The surface this binder covers on its target, a DUF6247 family protein from Streptomyces, joins a stretch near the N-terminus, two helical patches and the C-terminal tail. It mixes acidic side chains with hydrophobic ones.

Target sequence: MVAHAAGSDSAVPSMPERTPKAMRAAIAEDAPHLLSDFDAHWKRAIGDTYDVGPVSAFLARWWCEFGIARDPELDAHVTELQHRAAEATDIAEAKALLDEVAKIRYSMRDLEPGE

The binder is a nanobody, with three binding loops called CDR1, CDR2 and CDR3.

Starting sequence: EVQLVESGGGLVQPGGSLRLSCAASGRTVLISTMGWFRQAPGQEREFVALIRWYVGPTDYSDSAKGRFTISRDNAKNTVYLQMNSLKPEDTGVYFCAARRRRRRGFDYWGQGTQVTVSS

Here is the predicted structure of the unmutated complex.
Amino acid sequence: MVAHAAGSDSAVPSMPERTPKAMRAAIAEDAPHLLSDFDAHWKRAIGDTYDVGPVSAFLARWWCEFGIARDPELDAHVTELQHRAAEATDIAEAKALLDEVAKIRYSMRDLEPGE
Amino acid sequence: EVQLVESGGGLVQPGGSLRLSCAASGRTVLISTMGWFRQAPGQEREFVALIRWYVGPTDYSDSAKGRFTISRDNAKNTVYLQMNSLKPEDTGVYFCAARRRRRRGFDYWGQGTQVTVSS
Repeated sequence: MVAHAAGSDSAVPSMPERTPKAMRAAIAEDAPHLLSDFDAHWKRAIGDTYDVGPVSAFLARWWCEFGIARDPELDAHVTELQHRAAEATDIAEAKALLDEVAKIRYSMRDLEPGE
Repeated sequence: EVQLVESGGGLVQPGGSLRLSCAASGRTVLISTMGWFRQAPGQEREFVALIRWYVGPTDYSDSAKGRFTISRDNAKNTVYLQMNSLKPEDTGVYFCAARRRRRRGFDYWGQGTQVTVSS
């Protein structure tokens, strides 16, 4: 068999468990540029309020942000779509590009821990 | 979980063209790479082409370079193989395959579509 089919070995880290502690650890290790915003959001939404009610929504957001950020090719693709949308002069084109970004972000919710 | 369905195979004369399609469904968020492989009777399955799902880099076997083009349509979760200048040695069953993130090999496979190139 010819070894030509090997494409790149994936270095994409797995999705963590869906807890604040596991998410923070994954972000710190594999997407540290998100960590400051993650911590600020936690502080504002949960820490300063003494309210755990928002934890589910917090995790849902950061799950999707990490799902993209952990994958350099996907992150580059989303960044390019956003860049093109910001430069588009046609409103319909800009909306279509941002809708594609939103569709990608939404699809991240289908990932499970370990994937 | 991920299902792949090929179509577009058939009988064609040498020098002719065919376009294969592979529709992906199910948990397609798992896919990082799609590819095409082929197998002639009595032969081992061989690589033809691959494409990264989001970024778009492609790769081809030596026998496919210059004649075949792999492409994708994100909106339809579909990849295509445009095959031009077909030769009798291109005859075989063509399989669509997908590789998941964090996996080294292709672990989702379609059922295959027959391509026959004969005069």

Numbering is sequential along each chain, not by an antibody scheme, and all mutations are in the binder. Every structure and outcome here is computed rather than measured. Each design is compared with the working design, the best so far, which begins as the starting sequence.

## Design 1

What does proline in place of Arg102, in CDR3, do?

Prediction: A loss in binding. Arg102 hydrogen-bonds to the backbone of target Val12 and lies against target Ser14. Proline has no hydrogen-bond donor and constrains the loop, which may explain why the complex cannot be modelled confidently.

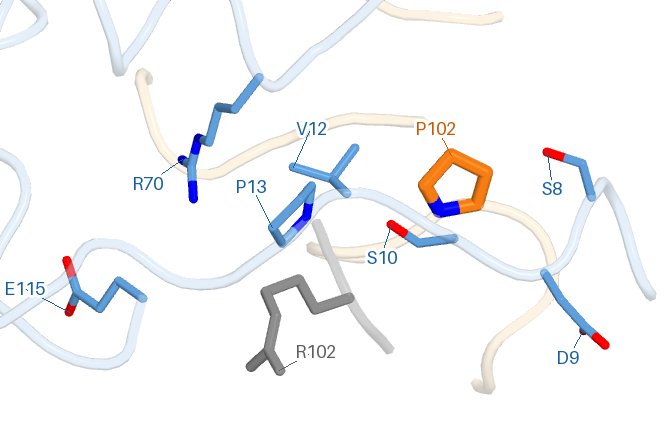
Proline in place of Arg102, overlaid on the earlier pose near target Val12 and Pro13, with the old side chain gray, the new orange and the target blue. These views use one predicted model apiece and draw its polar contacts as dashes; the description keeps to bonds found in a majority of the models.

## Design 2

What about tryptophan in place of Arg27 (CDR1) and isoleucine in place of Val55 (CDR2)?

Prediction: A large loss, with no reliable pose. Arg27 forms a salt bridge with target Glu115 and a hydrogen bond to the target's Asp110 backbone, while Val55 touches target Glu73. Tryptophan cannot make that bridge, though either mutation could be responsible.

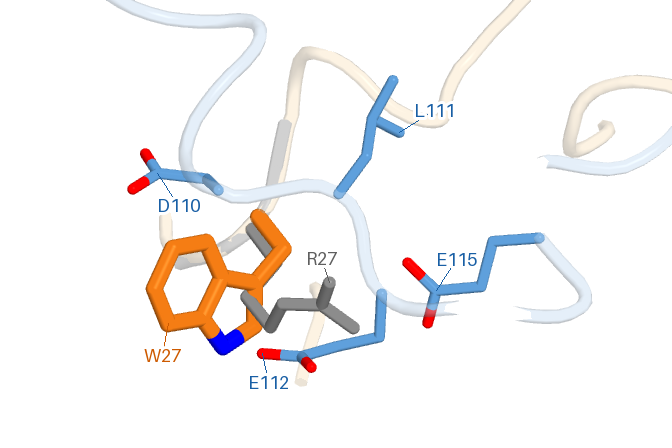
Tryptophan in place of Arg27, overlaid near target Asp110 and Glu115.

## Design 3

How does threonine in place of Val29, in CDR1, fare?

Prediction: Binding is expected to weaken, and the pose becomes uncertain. Val29 rests on target Leu111. Threonine has a similar shape but trades a methyl for a hydroxyl, probably a poorer match for leucine.

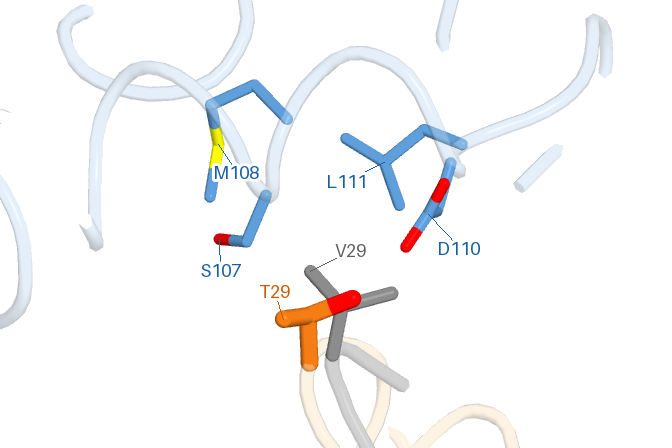
Threonine in place of Val29, overlaid near target Met108 and Leu111.

## Design 4

What follows from serine in place of Leu30 (CDR1) and lysine in place of Arg102?

Prediction: A weaker binder is expected, with no dependable pose. Serine offers less surface than Leu30 does to target Glu115, and lysine has fewer donors for the target's Val12 backbone. Their effects cannot be separated here.

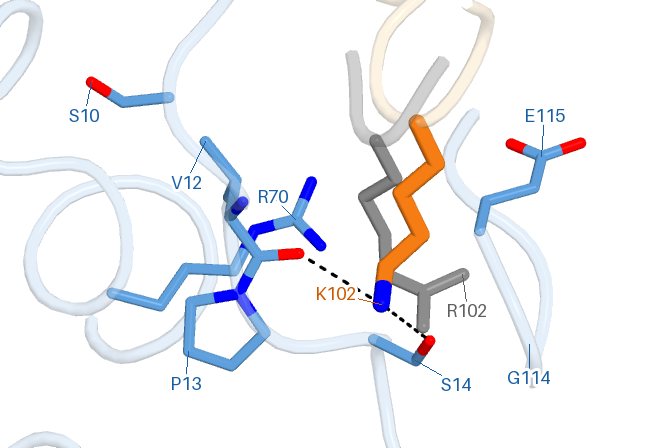
Lysine in place of Arg102, near target Val12 and Ser14.

## Design 5

What does methionine in place of Arg102 do?

Prediction: It weakens modelled binding and leaves the pose unsettled. Methionine is long and flexible but lacks arginine's charge and donors, so reaching toward target Val12 and Ser14 seems insufficient in itself.

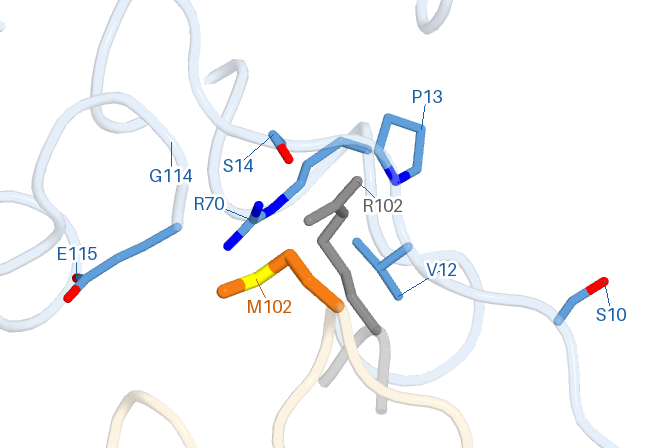
Methionine in place of Arg102, near target Val12 and Ser14.

## Design 6

What happens with glutamate in place of Arg27?

Prediction: A large loss, and no trustworthy pose. A negative charge replaces the positive partner of target Glu115, beside target Asp110, so attraction plausibly turns into repulsion.

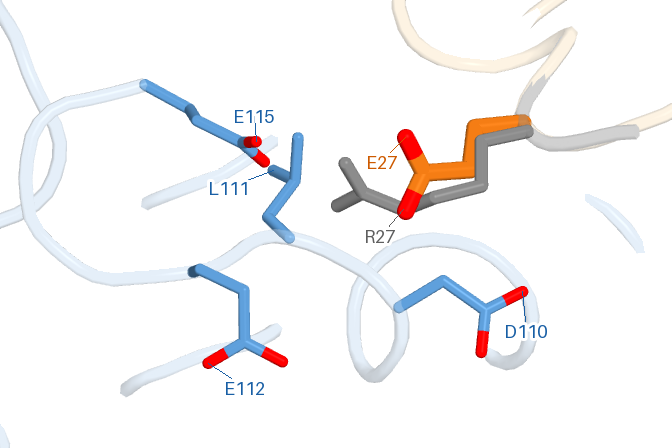
Glutamate in place of Arg27, overlaid near target Asp110 and Glu115.

## Design 7

How does threonine in place of Asp59, in CDR2, compare?

Prediction: A gain, making this the working design. Asp59 only grazes target His4, whereas threonine packs against it. The pose shifts: binder Leu30 leaves target Glu115, while target Asp9 gains a hydrogen bond from binder Ser32 and salt bridges from binder Arg52 and Arg99. The benefit may come from this resettling, or from shedding a negative charge near an acidic target.

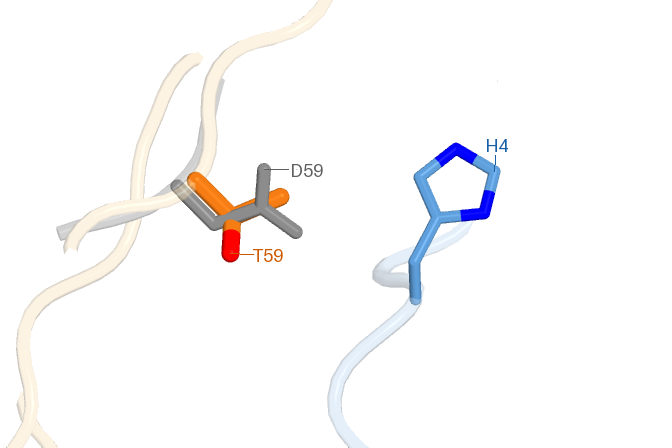
Threonine in place of Asp59, near target His4.

## Design 8

What about threonine in place of Ser32 (CDR1) and histidine in place of Tyr54 (CDR2)?

Prediction: Binding is predicted to weaken sharply, with the pose in doubt. Threonine may crowd Ser32's hydrogen bond to target Asp9, and histidine offers a smaller, more polar ring where Tyr54 meets target Leu74 and His77. Either could matter.

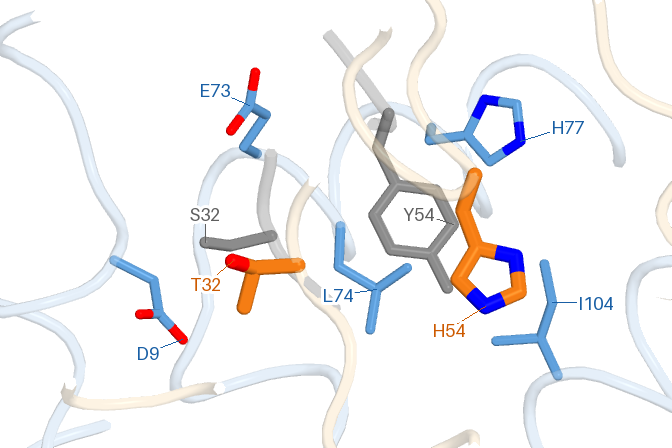
Threonine in place of Ser32 and histidine in place of Tyr54, near target Asp9, Leu74 and His77.

## Design 9

What does lysine in place of Ser32 do?

Prediction: A large loss, without a convincing pose. Lysine's charge should suit target Asp9, but in this setting its long chain may not fit where serine makes a short hydrogen bond.

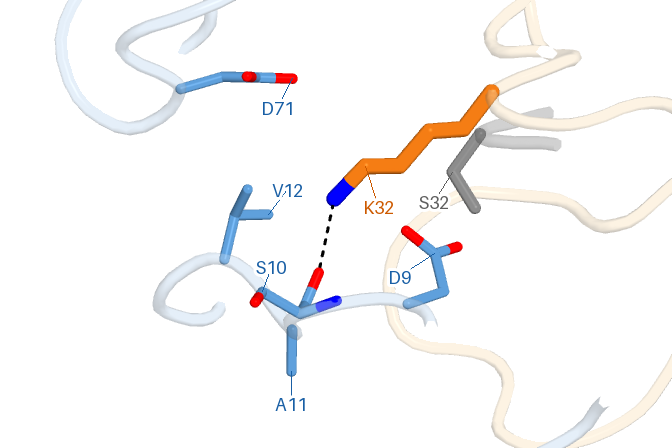
Lysine in place of Ser32, near target Asp9 and Asp71.

## Design 10

And aspartate in place of Tyr54?

Prediction: A much weaker binder is expected, with no clear pose. The ring that covers target Leu74 and His77 gives way to a short acid near target Glu73, probably costing packing and adding repulsion.

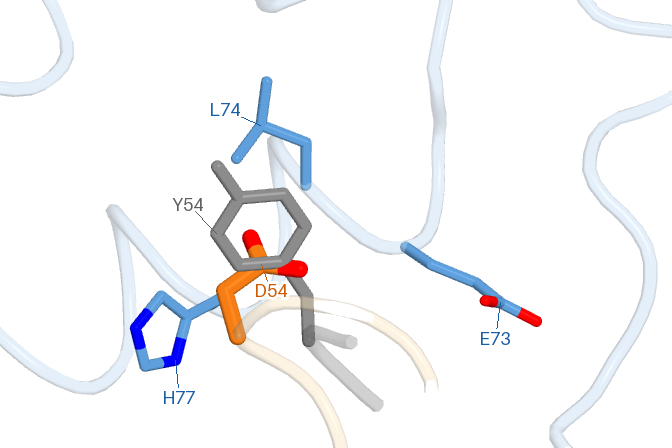
Aspartate in place of Tyr54, near target Glu73, Leu74 and His77.

## Design 11

What comes of valine in place of both Thr33 (CDR1) and Arg101 (CDR3)?

Prediction: The pair is predicted to strengthen binding and joins the working design. Position 33 gives up its hydrogen bond to target Asp9. Val101 still touches target Val12, shedding both a salt bridge with target Asp71 and a like-charge approach to target Arg70.

Relieved repulsion may help, but binder Arg102 now nears that same arginine while adding packing on target Val12. Binder Arg52 also settles against target Glu73, and binder Val55 leaves target His77. Neither mutation can be credited alone.

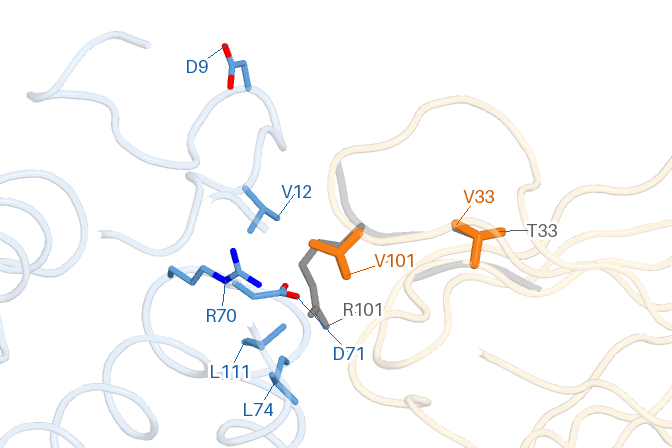
Valine in place of Thr33 and Arg101, near target Asp9, Val12, Arg70 and Asp71.

## Design 12

How do leucine in place of Arg100 (CDR3) and proline in place of Arg102 fare?

Prediction: A large loss, with no reliable pose. Leucine cannot keep Arg100's salt bridge to target Glu115, nor proline Arg102's hydrogen bonds to the target backbone at Val12 and Gly114. Proline alone was already unfavorable in Design 1.

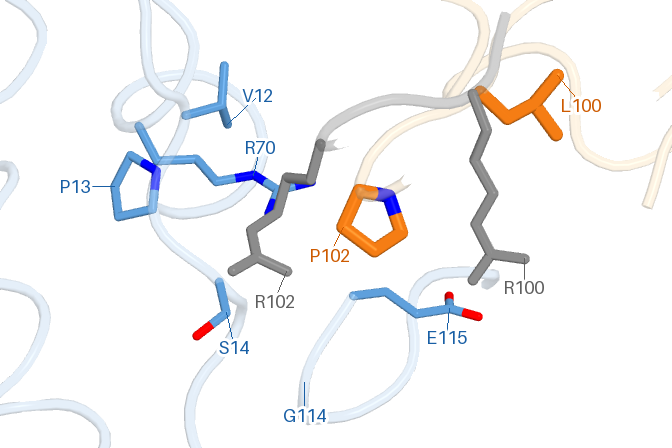
Leucine in place of Arg100 and proline in place of Arg102, overlaid near target Val12, Gly114 and Glu115.

## Design 13

What about lysine in place of Ser32, isoleucine in place of Pro57 (CDR2) and phenylalanine in place of Arg100?

Prediction: A gain, and all three enter the working design. Ser32 by now has no stable contact, whereas Lys32 packs against target Asp9 and Asp71 and forms salt bridges with target Asp71 and Glu73. Position 57 has no lasting contact before or after, and Phe100 gives up the bridge to target Glu115. Binder Arg102 leaves target Arg70 and Gly114 and gains packing on target Pro13 and Glu115.

The same lysine brought a predicted loss in Design 9, so context matters. Perhaps removing binder Arg101 freed target Asp71 for it, though its own contribution is not isolated.

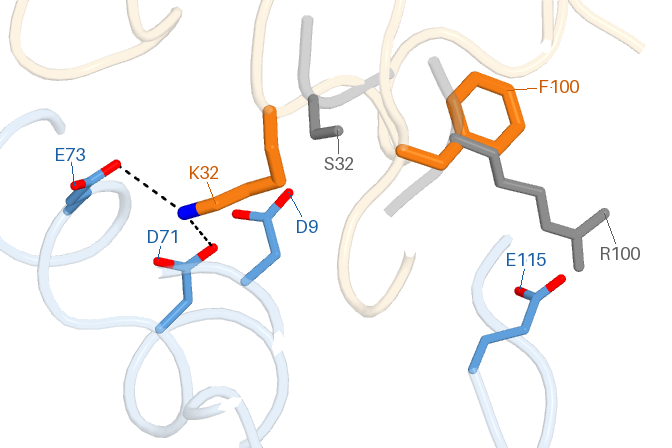
Lysine in place of Ser32 and phenylalanine in place of Arg100, near target Asp71, Glu73 and Glu115.

## Design 14

What follows from histidine in place of Arg27 and tyrosine in place of Val55?

Prediction: Modelled binding falls steeply, and the pose is uncertain. Histidine, shorter and mostly neutral, is unlikely to hold target Asp110 and Glu115 as arginine does. Tyrosine may also crowd target Glu73.

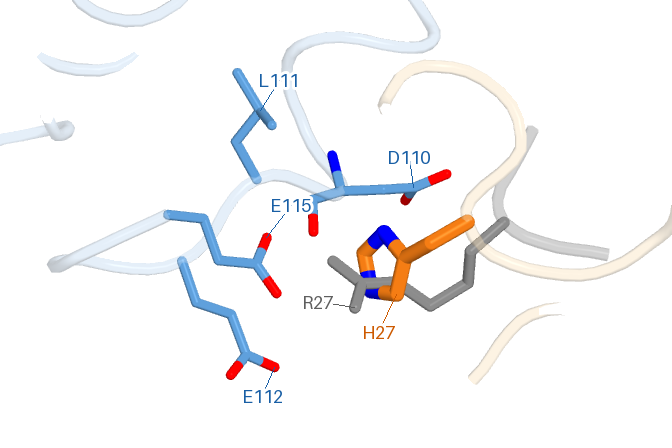
Histidine in place of Arg27, near target Asp110 and Glu115.

## Design 15

What does lysine in place of Arg102 do on its own?

Prediction: A loss. Lysine keeps the hydrogen bond to the target's Val12 backbone, still touches target Ser14 and Glu115, and adds a hydrogen bond to that serine. However, it loses target Pro13, and binder Lys32 stops packing on target Asp71. Arginine's broad, flat end may matter beyond its charge.

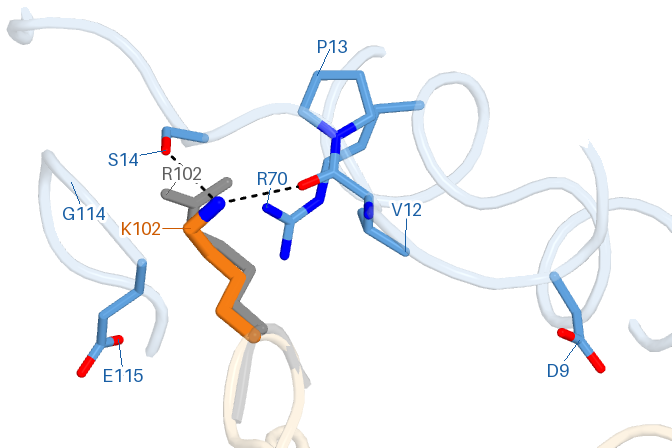
Lysine in place of Arg102, near target Val12, Pro13 and Ser14.

## Design 16

What about asparagine in place of Val29, isoleucine in place of Val55 and serine in place of Arg102?

Prediction: A far weaker binder is expected, with no dependable pose. Asparagine brings polarity to valine's seat on target Ser107, Met108 and Leu111, isoleucine adds bulk beside target Glu73, and serine lacks Arg102's reach. Any of these could contribute.

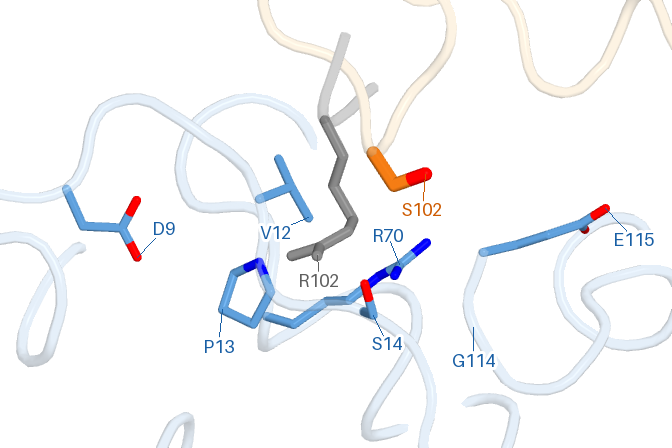
Serine in place of Arg102, near target Val12, Pro13 and Ser14.

## Design 17

How does tyrosine in place of both Leu30 and Lys32 fare, with tryptophan in place of Tyr54?

Prediction: A large loss, leaving the pose unresolved. Lys32's two salt bridges become impossible. Larger rings may also crowd target Glu115, which Leu30 again touches, and Tyr54's seat on target Glu73, Leu74 and His77.

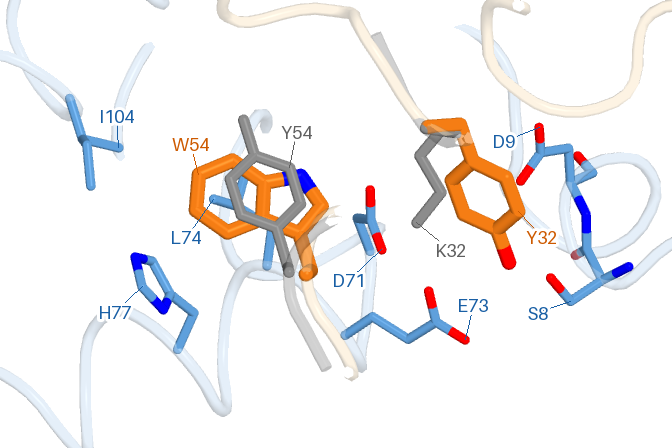
Tyrosine in place of Lys32 and tryptophan in place of Tyr54, overlaid near target Asp71, Glu73 and His77.

## Design 18

What happens with proline in place of Arg52 (CDR2) and phenylalanine in place of Tyr54?

Prediction: The pair is predicted to weaken binding greatly, and no firm pose emerges. Proline removes the salt bridge to target Glu73 and may distort the loop. Phenylalanine keeps the ring for target Leu74 and His77, so the cost of dropping the hydroxyl remains unknown.

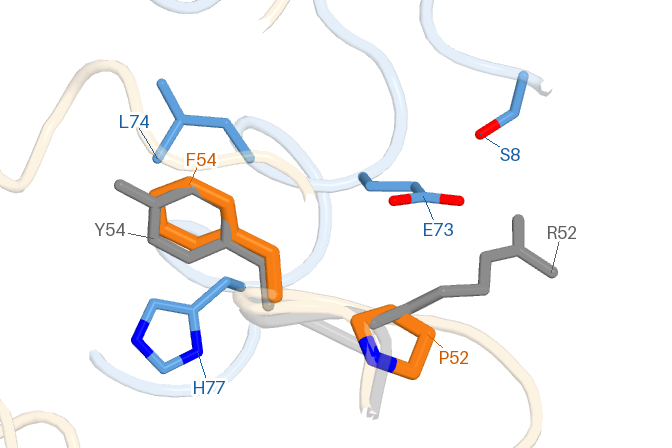
Proline in place of Arg52 and phenylalanine in place of Tyr54, overlaid near target Glu73, Leu74 and His77.

## What the target favors

Design 13 is the best overall, with a confidently modelled interface and far stronger predicted binding than the start. It carries the new residues Lys32, Val33, Ile57, Thr59, Phe100 and Val101.

Final sequence: EVQLVESGGGLVQPGGSLRLSCAASGRTVLIKVMGWFRQAPGQEREFVALIRWYVGITTYSDSAKGRFTISRDNAKNTVYLQMNSLKPEDTGVYFCAARFVRRRGFDYWGQGTQVTVSS

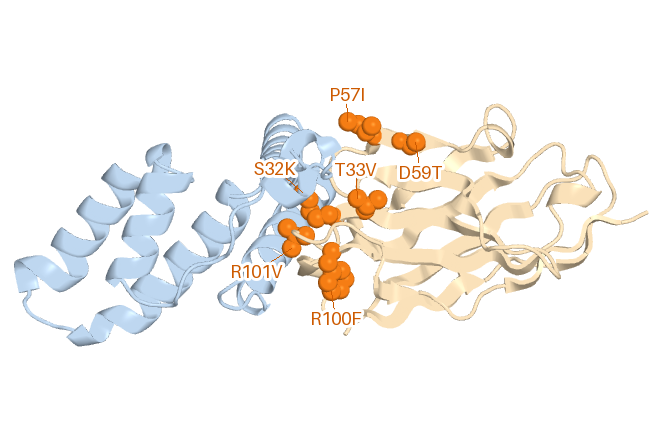
The final complex, target pale blue and binder pale orange, with side chains that differ from the start as orange spheres.

The predictions favor positive side chains aimed at the target's acids: binder Arg27 at target Glu115, Arg52 at target Glu73 and, given the accompanying mutations, Lys32 at target Asp71 and Glu73. At binder position 102, they prefer arginine to every replacement tried for holding target Val12 through Ser14.

For packing, they favor small hydrophobic side chains, with binder Val29 on target Met108 and Leu111 and Val101 on target Val12, plus the aromatic Tyr54 on target Leu74 and His77. Binder Leu30 and Val55 add contacts, but neither is tested alone.

They argue against acids at binder positions 27 and 54, polarity at 29 and proline at 102. Nor is more positive charge always favored: the best design has two fewer CDR3 arginines than the start, and neither replacement is charged.